Client: My target is a PPOX class F420-dependent enzyme from Mycolicibacterium bacteremicum, possibly one domain of it. The binder is a 65-residue minibinder.
Target: MALTFADVAKADYVLLTTFTKDGRPKPTAVWAVPEGDRLLVLTQASAWKVKRIRNTPRVTVAVCDRRGNPKSEAVDAVAAILDQDALRRTYEGIGRRYGLFGKVFNLFSKLRGGMKNNLALELRAAG
Starting binder: DSDEENERNRRPMLRMARRVTRIQLRRAAAASGGSGEAVARAAARIRDEAEKLRSFANSYFNPKQ

A model of the two together, with the target as the first chain:
């Protein structure tokens, strides 16, 4: 049986694939925080995946290892850029899900300019 | 420079993660009274958590992805 979006959402490492305007896949490993039926992802506002999502919000997700090598089939998803309240919740989720090392990450990402340099992405199952 | 700024921020974070790892390993050894099995399990967990941070930090601090 093929994996569902919910199955991928449980993984330690999620491979988020965004697409260029001409359809080329750009996979990146991300930490994802489950919230209800969606995943929240913290990224730099300047990241190229944000630009790609603005142009092409259809993405895929898969389970991967810590180096980004896929361990599952890709599952269709849709990405959206969220507001600063969602960013705050994403930081909280990282600290809750990834423990003390998540809190270290939160500290240093906030030192890099905090809220204005970061965005939260929402991932949902397609359909 | 966003590549330079990313490296400037990534490096000290990973340095802190290594310091936290050493502290947590010391605490695990002290708490178990030196029990070999208990220390080994805690150390494996601590190292796994540190590696998850390292992997995510490498991804987060690479904005061309």
């Amino acid at each position: 049986m093929a994996l569902t979006f919910a199955d991928v959402a449980k993984a330690d490492y999620v491979l988020l694939t965004t697409f260029t305007k001409d359809g080329r896949p750009k996979p990146t490993a991300v930490w994802a925080v489950p919230e209800g039926d969606r995943l929240l992802v913290l990224t730099q506002a300047s990241a190229w995946k944000v630009k790609r999502i603005r142009n092409t919000p259809r993405v895929t997700v898969a389970v991967c290892d810590r180096r980004g090598n896929p361990k599952s089939e890709a599952v269709d998803a849709v990405a959206a850029i969220l507001d600063q309240d969602a960013l705050r919740r994403t930081y909280e989720g990282i600290g809750r899900r990834y423990g003390l090392f998540g809190k270290v990450f939160n500290l240093f990402s906030k030192l890099r300019g905090g809220m204005k340099n970061n965005l939260a992405l929402e991932l949902r199952a397609a359909g | 420079d966003s590549d330079e700024e990313n490296e400037r921020n990534r490096r000290p974070m990973l340095r802190m993660a290594r310091r936290v790892t050493r502290i947590q390993l010391r605490r695990a050894a002290a708490a178990s009274g030196g029990s070999g099995e208990a220390v080994a399990r805690a150390a494996a967990r601590i190292r796994d958590e540190a590696e998850k941070l390292r992997s995510f930090a490498n991804s987060y601090f690479n904005p061309k992805q």
Where does the binder sit?

Consultant: On a patch with a greasy center and a polar rim. The target's L100, F101, V104, F105 and F108 form the center, with W31 beside them; R66 and R112 add positive charge, and strand residues such as T28, A29 and Q44 offer hydrogen bonds. The binder's helix 1 and helix 2 cover this patch, and its tail runs along W48. Every structure and every outcome here is computed, not measured, so read each binding effect as a prediction.

Client: The first mutant has A to V at position 17, K to H at position 52 and P to K at position 63. In the starting design, A17 touches the target's F101, K52 forms a salt bridge with D12 and a backbone hydrogen bond to W31, and P63 pairs backbone to backbone with W48. Does it help?

Consultant: No, it comes out behind in the prediction, so the starting design remains the current lead. V17 still touches F101, H52 swaps D12 for Y13, W31 and Y98, and K63 keeps its backbone pairing while reaching S46. These contacts don't explain the drop.

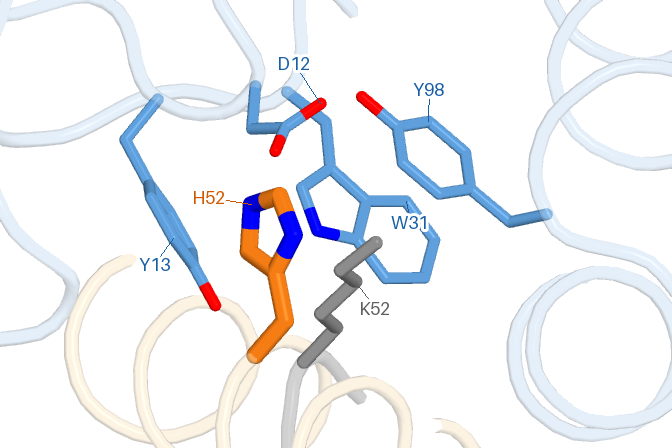
K to H at position 52, with the old side chain in gray, the new one in orange and the target's D12, Y13, W31 and Y98 in blue. The close-ups each come from a single predicted structure, whose polar contacts are dashed; the discussion ignores those that don't recur across predictions.

Client: Next, N to D at position 9 and K to S at position 52. N9 rests on the target's R112, and K52 has the contacts just described.

Consultant: This mutant is expected to be a much stronger binder, and it becomes the current lead. D9 now forms a salt bridge with R112, while S52 gives up D12 but keeps Y13 and a hydrogen bond to W31. Pairing a negative side chain with the target's arginine is a likely contributor, though the two edits are not separated.

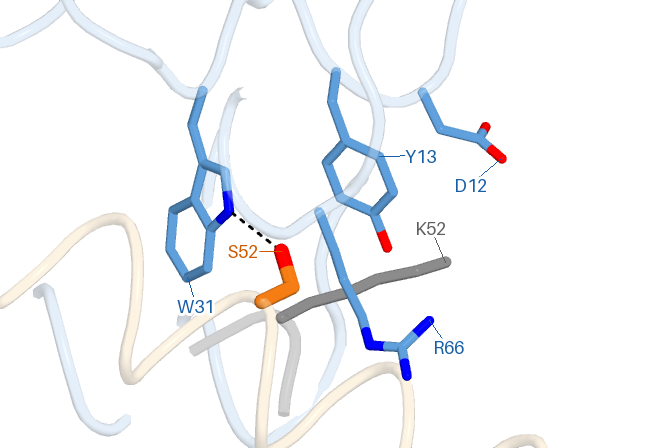
K to S at position 52, near the target's D12, Y13, W31 and R66.

Client: What about M to Y at position 13, Q to A at position 24 and P to R at position 63? M13 lies against F105 and F108, Q24 touches L100, and P63 has its backbone pairing with W48.

Consultant: Predicted affinity is far lower, and the lead stays. Y13 still meets both phenylalanines and R63 keeps the backbone pairing, but A24 has no steady contact. N6 also loses its hydrogen bonds to Q44 and R112, and A17 loses F101. Perhaps the bulkier tyrosine crowds helix 1, but the edits came together.

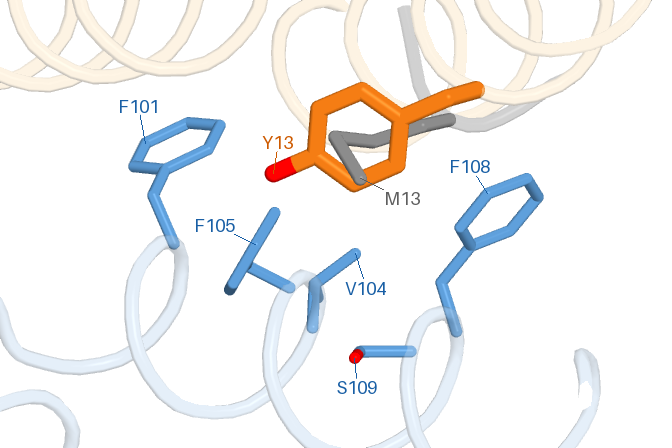
M to Y at position 13, beside the target's F101, V104, F105, F108 and S109.

Client: Then D to A at position 9, A to P at position 17, Q to D at position 24 and A to S at position 50. D9 holds the salt bridge with R112, A17 and A50 touch F101, and Q24 touches L100.

Consultant: It ranks far worse and is dropped. The model doesn't settle on a placement, so there are no new contacts to read. Alanine cannot replace the charge pairing with R112, which may be part of the problem.

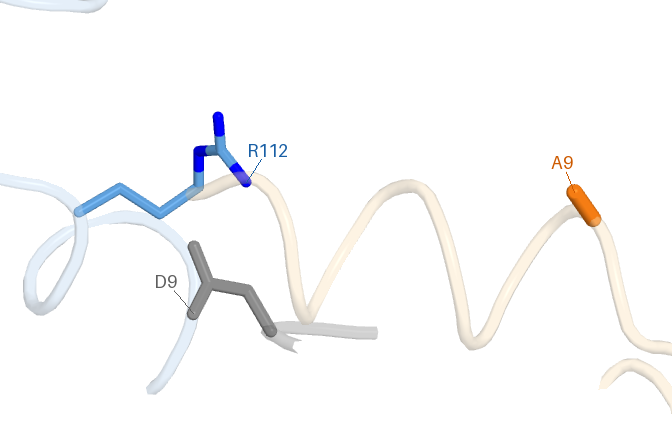
D to A at position 9, laid onto the earlier design's pose, near the target's R112.

Client: How does the current lead take E to M at position 5, M to Y at position 13 and D to Y at position 48? E5 grazes R112, M13 sits on F105 and F108, and D48 has a salt bridge with R66.

Consultant: Badly: the mutant is predicted to bind much more weakly, and the lead is unchanged. Again the pose is too uncertain to read. Two acidic side chains near the target's arginines are gone, a plausible but unproven cause.

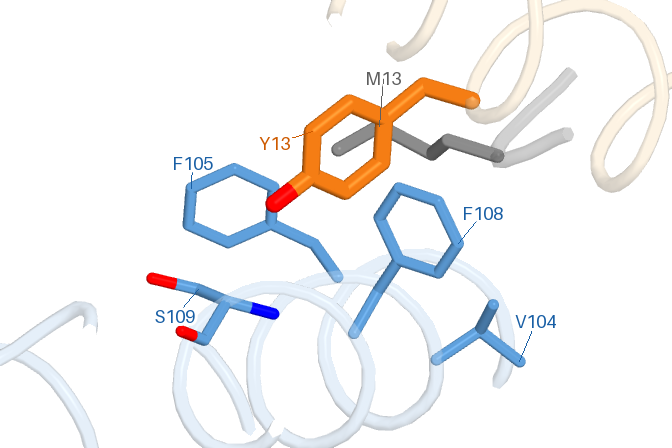
M to Y at position 13, near the target's V104, F105, F108 and S109.

Client: And E to D at position 51 with P to L at position 63? E51 rests on R66, and P63 pairs with W48 through its backbone.

Consultant: Predicted affinity is about level with the lead, so nothing is carried forward. The shorter D51 only skims R66 and R67. L63 keeps its backbone pairing and gains Q44 and A47, but N6 loses its bond to R112 and Q65 loses its backbone pairing with K49. Gains and losses may simply offset.

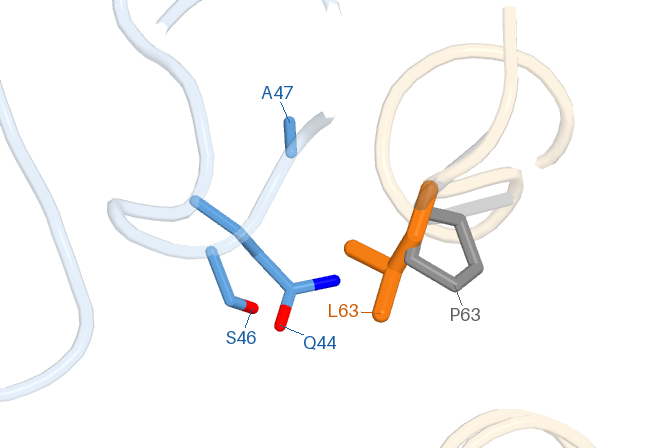
P to L at position 63, near the target's Q44, S46 and A47.

Client: The next mutant has Q to R at position 24, E to D at position 49, F to L at position 56 and F to Y at position 61. Q24 touches L100, E49 touches F101, F56 lies among V30, W31 and F105, and F61 rests on R112.

Consultant: It ranks worse, and the lead holds. R24 moves to F101, D49 stays there, and L56 loses V30. Y61 has only light contacts, while Y60 loses N118 and Q65 loses T28. Leucine lacks the aromatic ring that F56 offers W31 and F105, one possible reason among four edits.

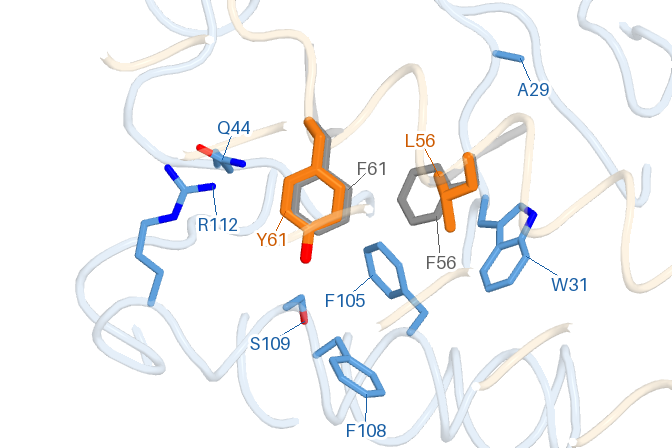
F to L at position 56 and F to Y at position 61, near the target's A29, W31, Q44, F105, F108, S109 and R112.

Client: Now V to N at position 20, Q to V at position 24 and E to D at position 51. V20 covers L100 and F101, Q24 touches L100, and E51 rests on R66.

Consultant: This one comes out far behind in the prediction and is set aside. Its placement is unresolved, so contacts can't be compared. A polar asparagine is probably a poor match for L100 and F101.

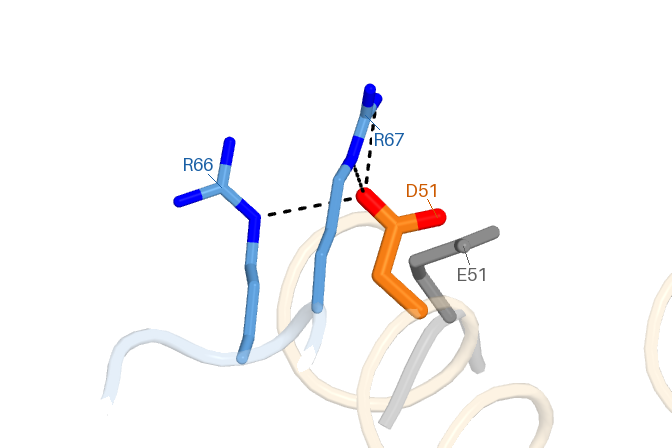
E to D at position 51, near the target's R66 and R67.

Client: I to P at position 46, E to L at position 51 and L to F at position 53? I46 brushes F101, E51 rests on R66, and L53 touches W31, F101, V104 and F105.

Consultant: The mutant is expected to be a much weaker binder, and the lead stays. The model gives no dependable pose here either. Phenylalanine is larger than leucine and may not fit among those four residues, but position 53 isn't tested alone.

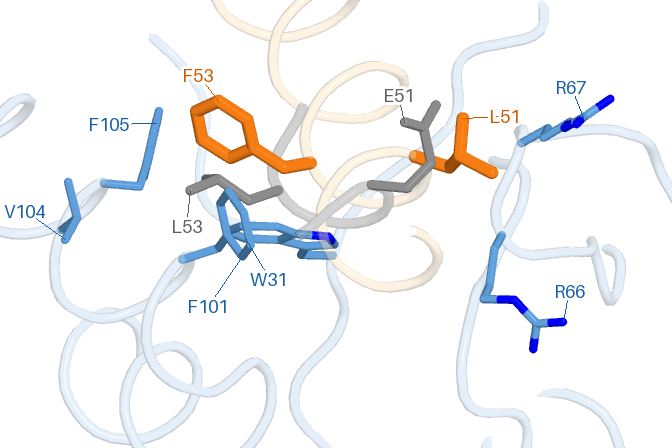
L to F at position 53 and E to L at position 51, near the target's W31, R66, R67, F101, V104 and F105.

Client: Next come N to I at position 6, P to K at position 12 and S to Q at position 55. N6 hydrogen-bonds to Q44 and R112, P12 touches F108, and S55 hydrogen-bonds to the backbone of R66.

Consultant: There is no real change in predicted affinity, so the lead is kept. I6 only brushes R112, K12 still touches F108, and Q55 trades its hydrogen bond for contact with R66 and R67. The lost hydrogen bonds may matter little, or something else may compensate.

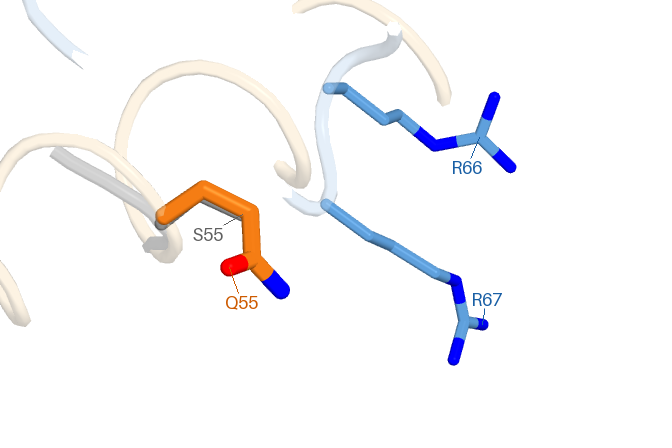
S to Q at position 55, near the target's R66 and R67.

Client: What of Q to V at position 24, A to Y at position 50 and F to N at position 56? Q24 touches L100, A50 touches F101, and F56 lies among V30, W31 and F105.

Consultant: It is predicted to bind more weakly, and isn't adopted. V24 makes only slight contact with L100, Y50 stays on F101, and N56 keeps W31 alone. Q65 gains a hydrogen bond to T28, but N6 loses R112. Small, polar asparagine likely suits that greasy pocket less well than phenylalanine.

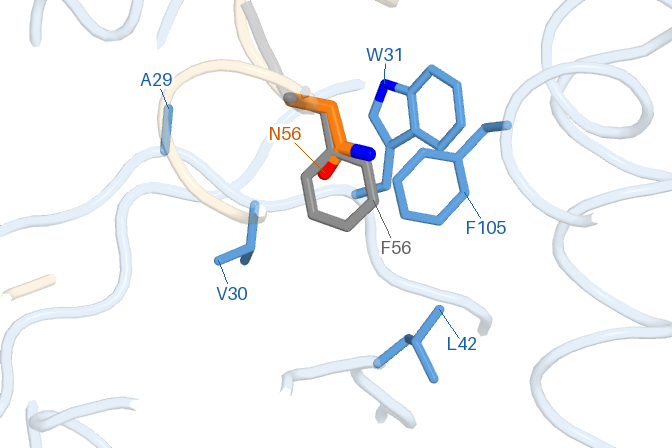
F to N at position 56, near the target's A29, V30, W31, L42 and F105.

Client: Then E to N at position 51, S to N at position 59 and F to Y at position 61. E51 rests on R66, S59 hydrogen-bonds to the backbone of A29, and F61 rests on R112.

Consultant: Here the mutant ranks better and replaces the current lead. N51 stays on R66, N59 keeps its bond to A29 and adds contact with T28, and Y61 lightly meets Q44 and F108. S52 gains a hydrogen bond to Y13, and Q65 one to T28. The longer N59 side chain may help by reaching T28, but the credit is shared.

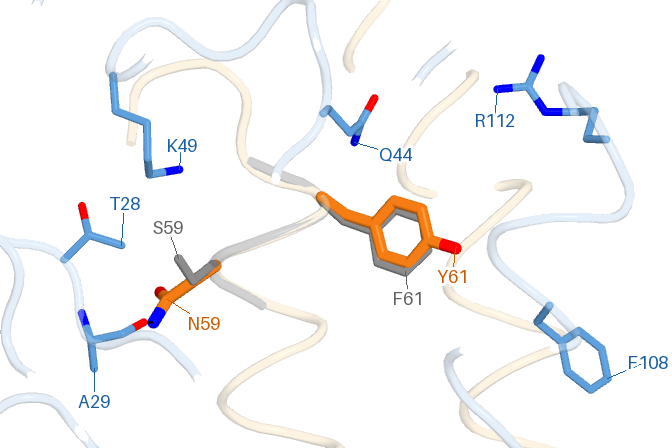
S to N at position 59 and F to Y at position 61, near the target's T28, A29, Q44, K49, F108 and R112.

Client: On that new lead, M to L at position 13, N to D at position 51, F to Y at position 56 and P to L at position 63. M13 sits on F105 and F108, N51 on R66, F56 among V30, W31 and F105, and P63 pairs with W48.

Consultant: Predicted affinity is lower, so the lead stays. That is despite a new salt bridge from D51 to R66, a hydrogen bond from Y56 to the backbone of L42, and L63 touching Q44 and A47. L13 holds its contacts, but A17 loses F101 and Q65 loses its backbone pairing with W48. Those losses may outweigh the gains.

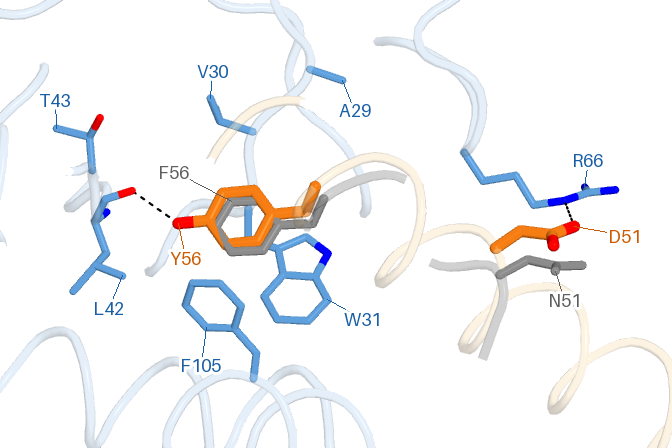
F to Y at position 56 and N to D at position 51, near the target's A29, V30, W31, L42, T43, R66 and F105.

Client: N to M at position 59 and Y to S at position 61? N59 touches T28 and hydrogen-bonds to the backbone of A29, while Y61 lightly meets Q44 and F108.

Consultant: The mutant falls far behind in the prediction and is discarded. M59 touches T28 and A29 but cannot make the side-chain hydrogen bond, a likely part of the loss. S61 merely grazes Q44, Y60 loses L42, and N6 loses its bond to Q44.

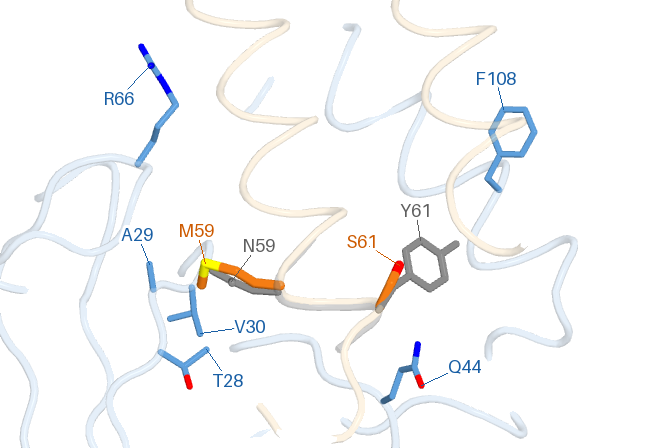
N to M at position 59 and Y to S at position 61, near the target's T28, A29, V30, Q44, R66 and F108.

Client: Now D to E at position 3, P to A at position 12, M to L at position 13 and Y to F at position 60. D3 has no steady contact, P12 touches F108, and M13 sits on F105 and F108. Y60 touches L42, T43, Q44, F105, S109 and N118, with a hydrogen bond to N118 and a backbone one to Q44.

Consultant: Predicted to bind more tightly, this mutant becomes the current lead. A12 and L13 keep their contacts, and E3 still has none. F60 gives up S109 and N118 but retains the rest, including the backbone bond to Q44. V20 also gains V104. The hydroxyl of Y60 seems dispensable, though no single edit can claim the gain.

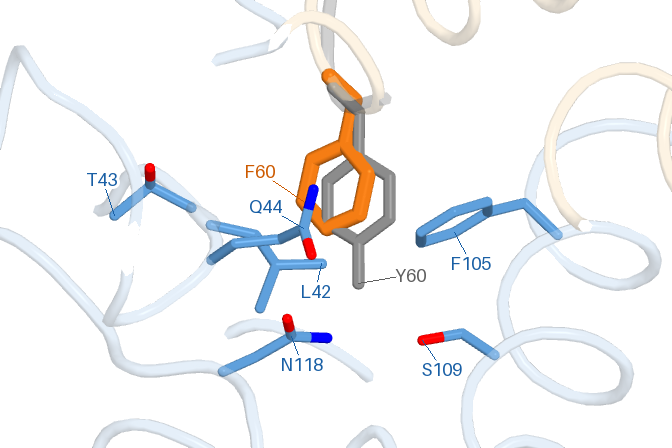
Y to F at position 60, near the target's L42, T43, Q44, F105, S109 and N118.

Client: And D to A at position 9, L to I at position 13, P to L at position 63 and K to R at position 64? D9 has its salt bridge with R112, L13 sits on F105 and F108, P63 pairs with W48, and K64 touches W48 with a backbone bond to R52.

Consultant: It ranks worse, so the lead stands. A9 touches R112 without the salt bridge, and I13 keeps only F108. L63 adds Q44 and S46, and R64 preserves K64's contacts. Losing the charge pairing at position 9 is a reasonable suspect.

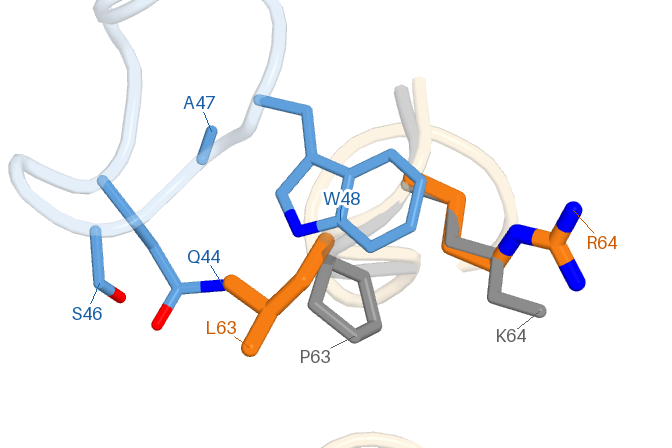
P to L at position 63 and K to R at position 64, near the target's Q44, S46, A47 and W48.

Client: Which design is best overall?

Consultant: The mutant that brought in E3, A12, L13 and F60, on top of D9, S52, N51, N59 and Y61 from earlier leads. It is predicted to bind far more tightly than the starting design, with a confident modelled interface.
Best design: DSEEENERDRRALLRMARRVTRIQLRRAAAASGGSGEAVARAAARIRDEANSLRSFANNFYNPKQ

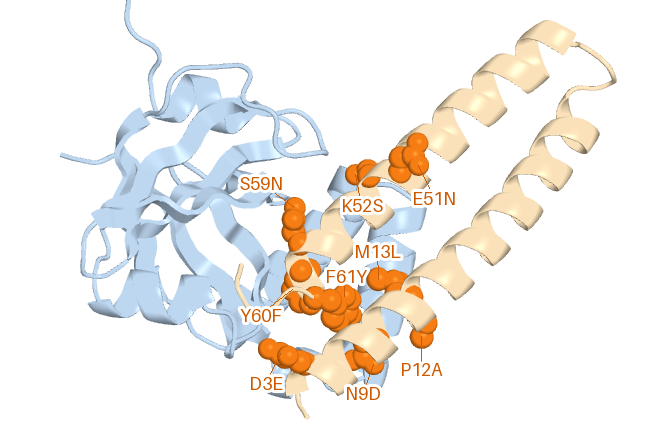
The whole final complex, with the target in pale blue, the binder in pale orange and the side chains that differ from the start as orange spheres.

Client: So what does this target want from a binder?

Consultant: The predictions favor a greasy core with a few well-placed polar contacts. On helix 1, positions 13, 16, 17 and 20 cover the target's L100, F101, V104, F105 and F108. Leucine or methionine serves at 13, while both mutants with tyrosine there fall far behind. Small A17 and greasy V20 are worth keeping. On helix 2, L53, F56 and F60 fill the space around W31, F105 and L42, and every replacement tried at 53 or 56 sits in a losing mutant.

At the rim, an acid at position 9 suits R112; both mutants that remove it lose. N59 suits the edge strand, where its side chain can bond to the backbone of A29. Serine at 52 looks better than lysine or histidine, with less certainty. Position 51 is ambiguous: asparagine is in the best design, and a salt bridge to R66 did not rescue the mutant with aspartate.

Avoid polar residues facing the greasy center, proline within the helices, and bulk at position 13. The tail's backbone pairing with W48 survives several side chains at 63, none of which brought a gain. Most edits came in groups, so these are leanings to test one at a time, not rules.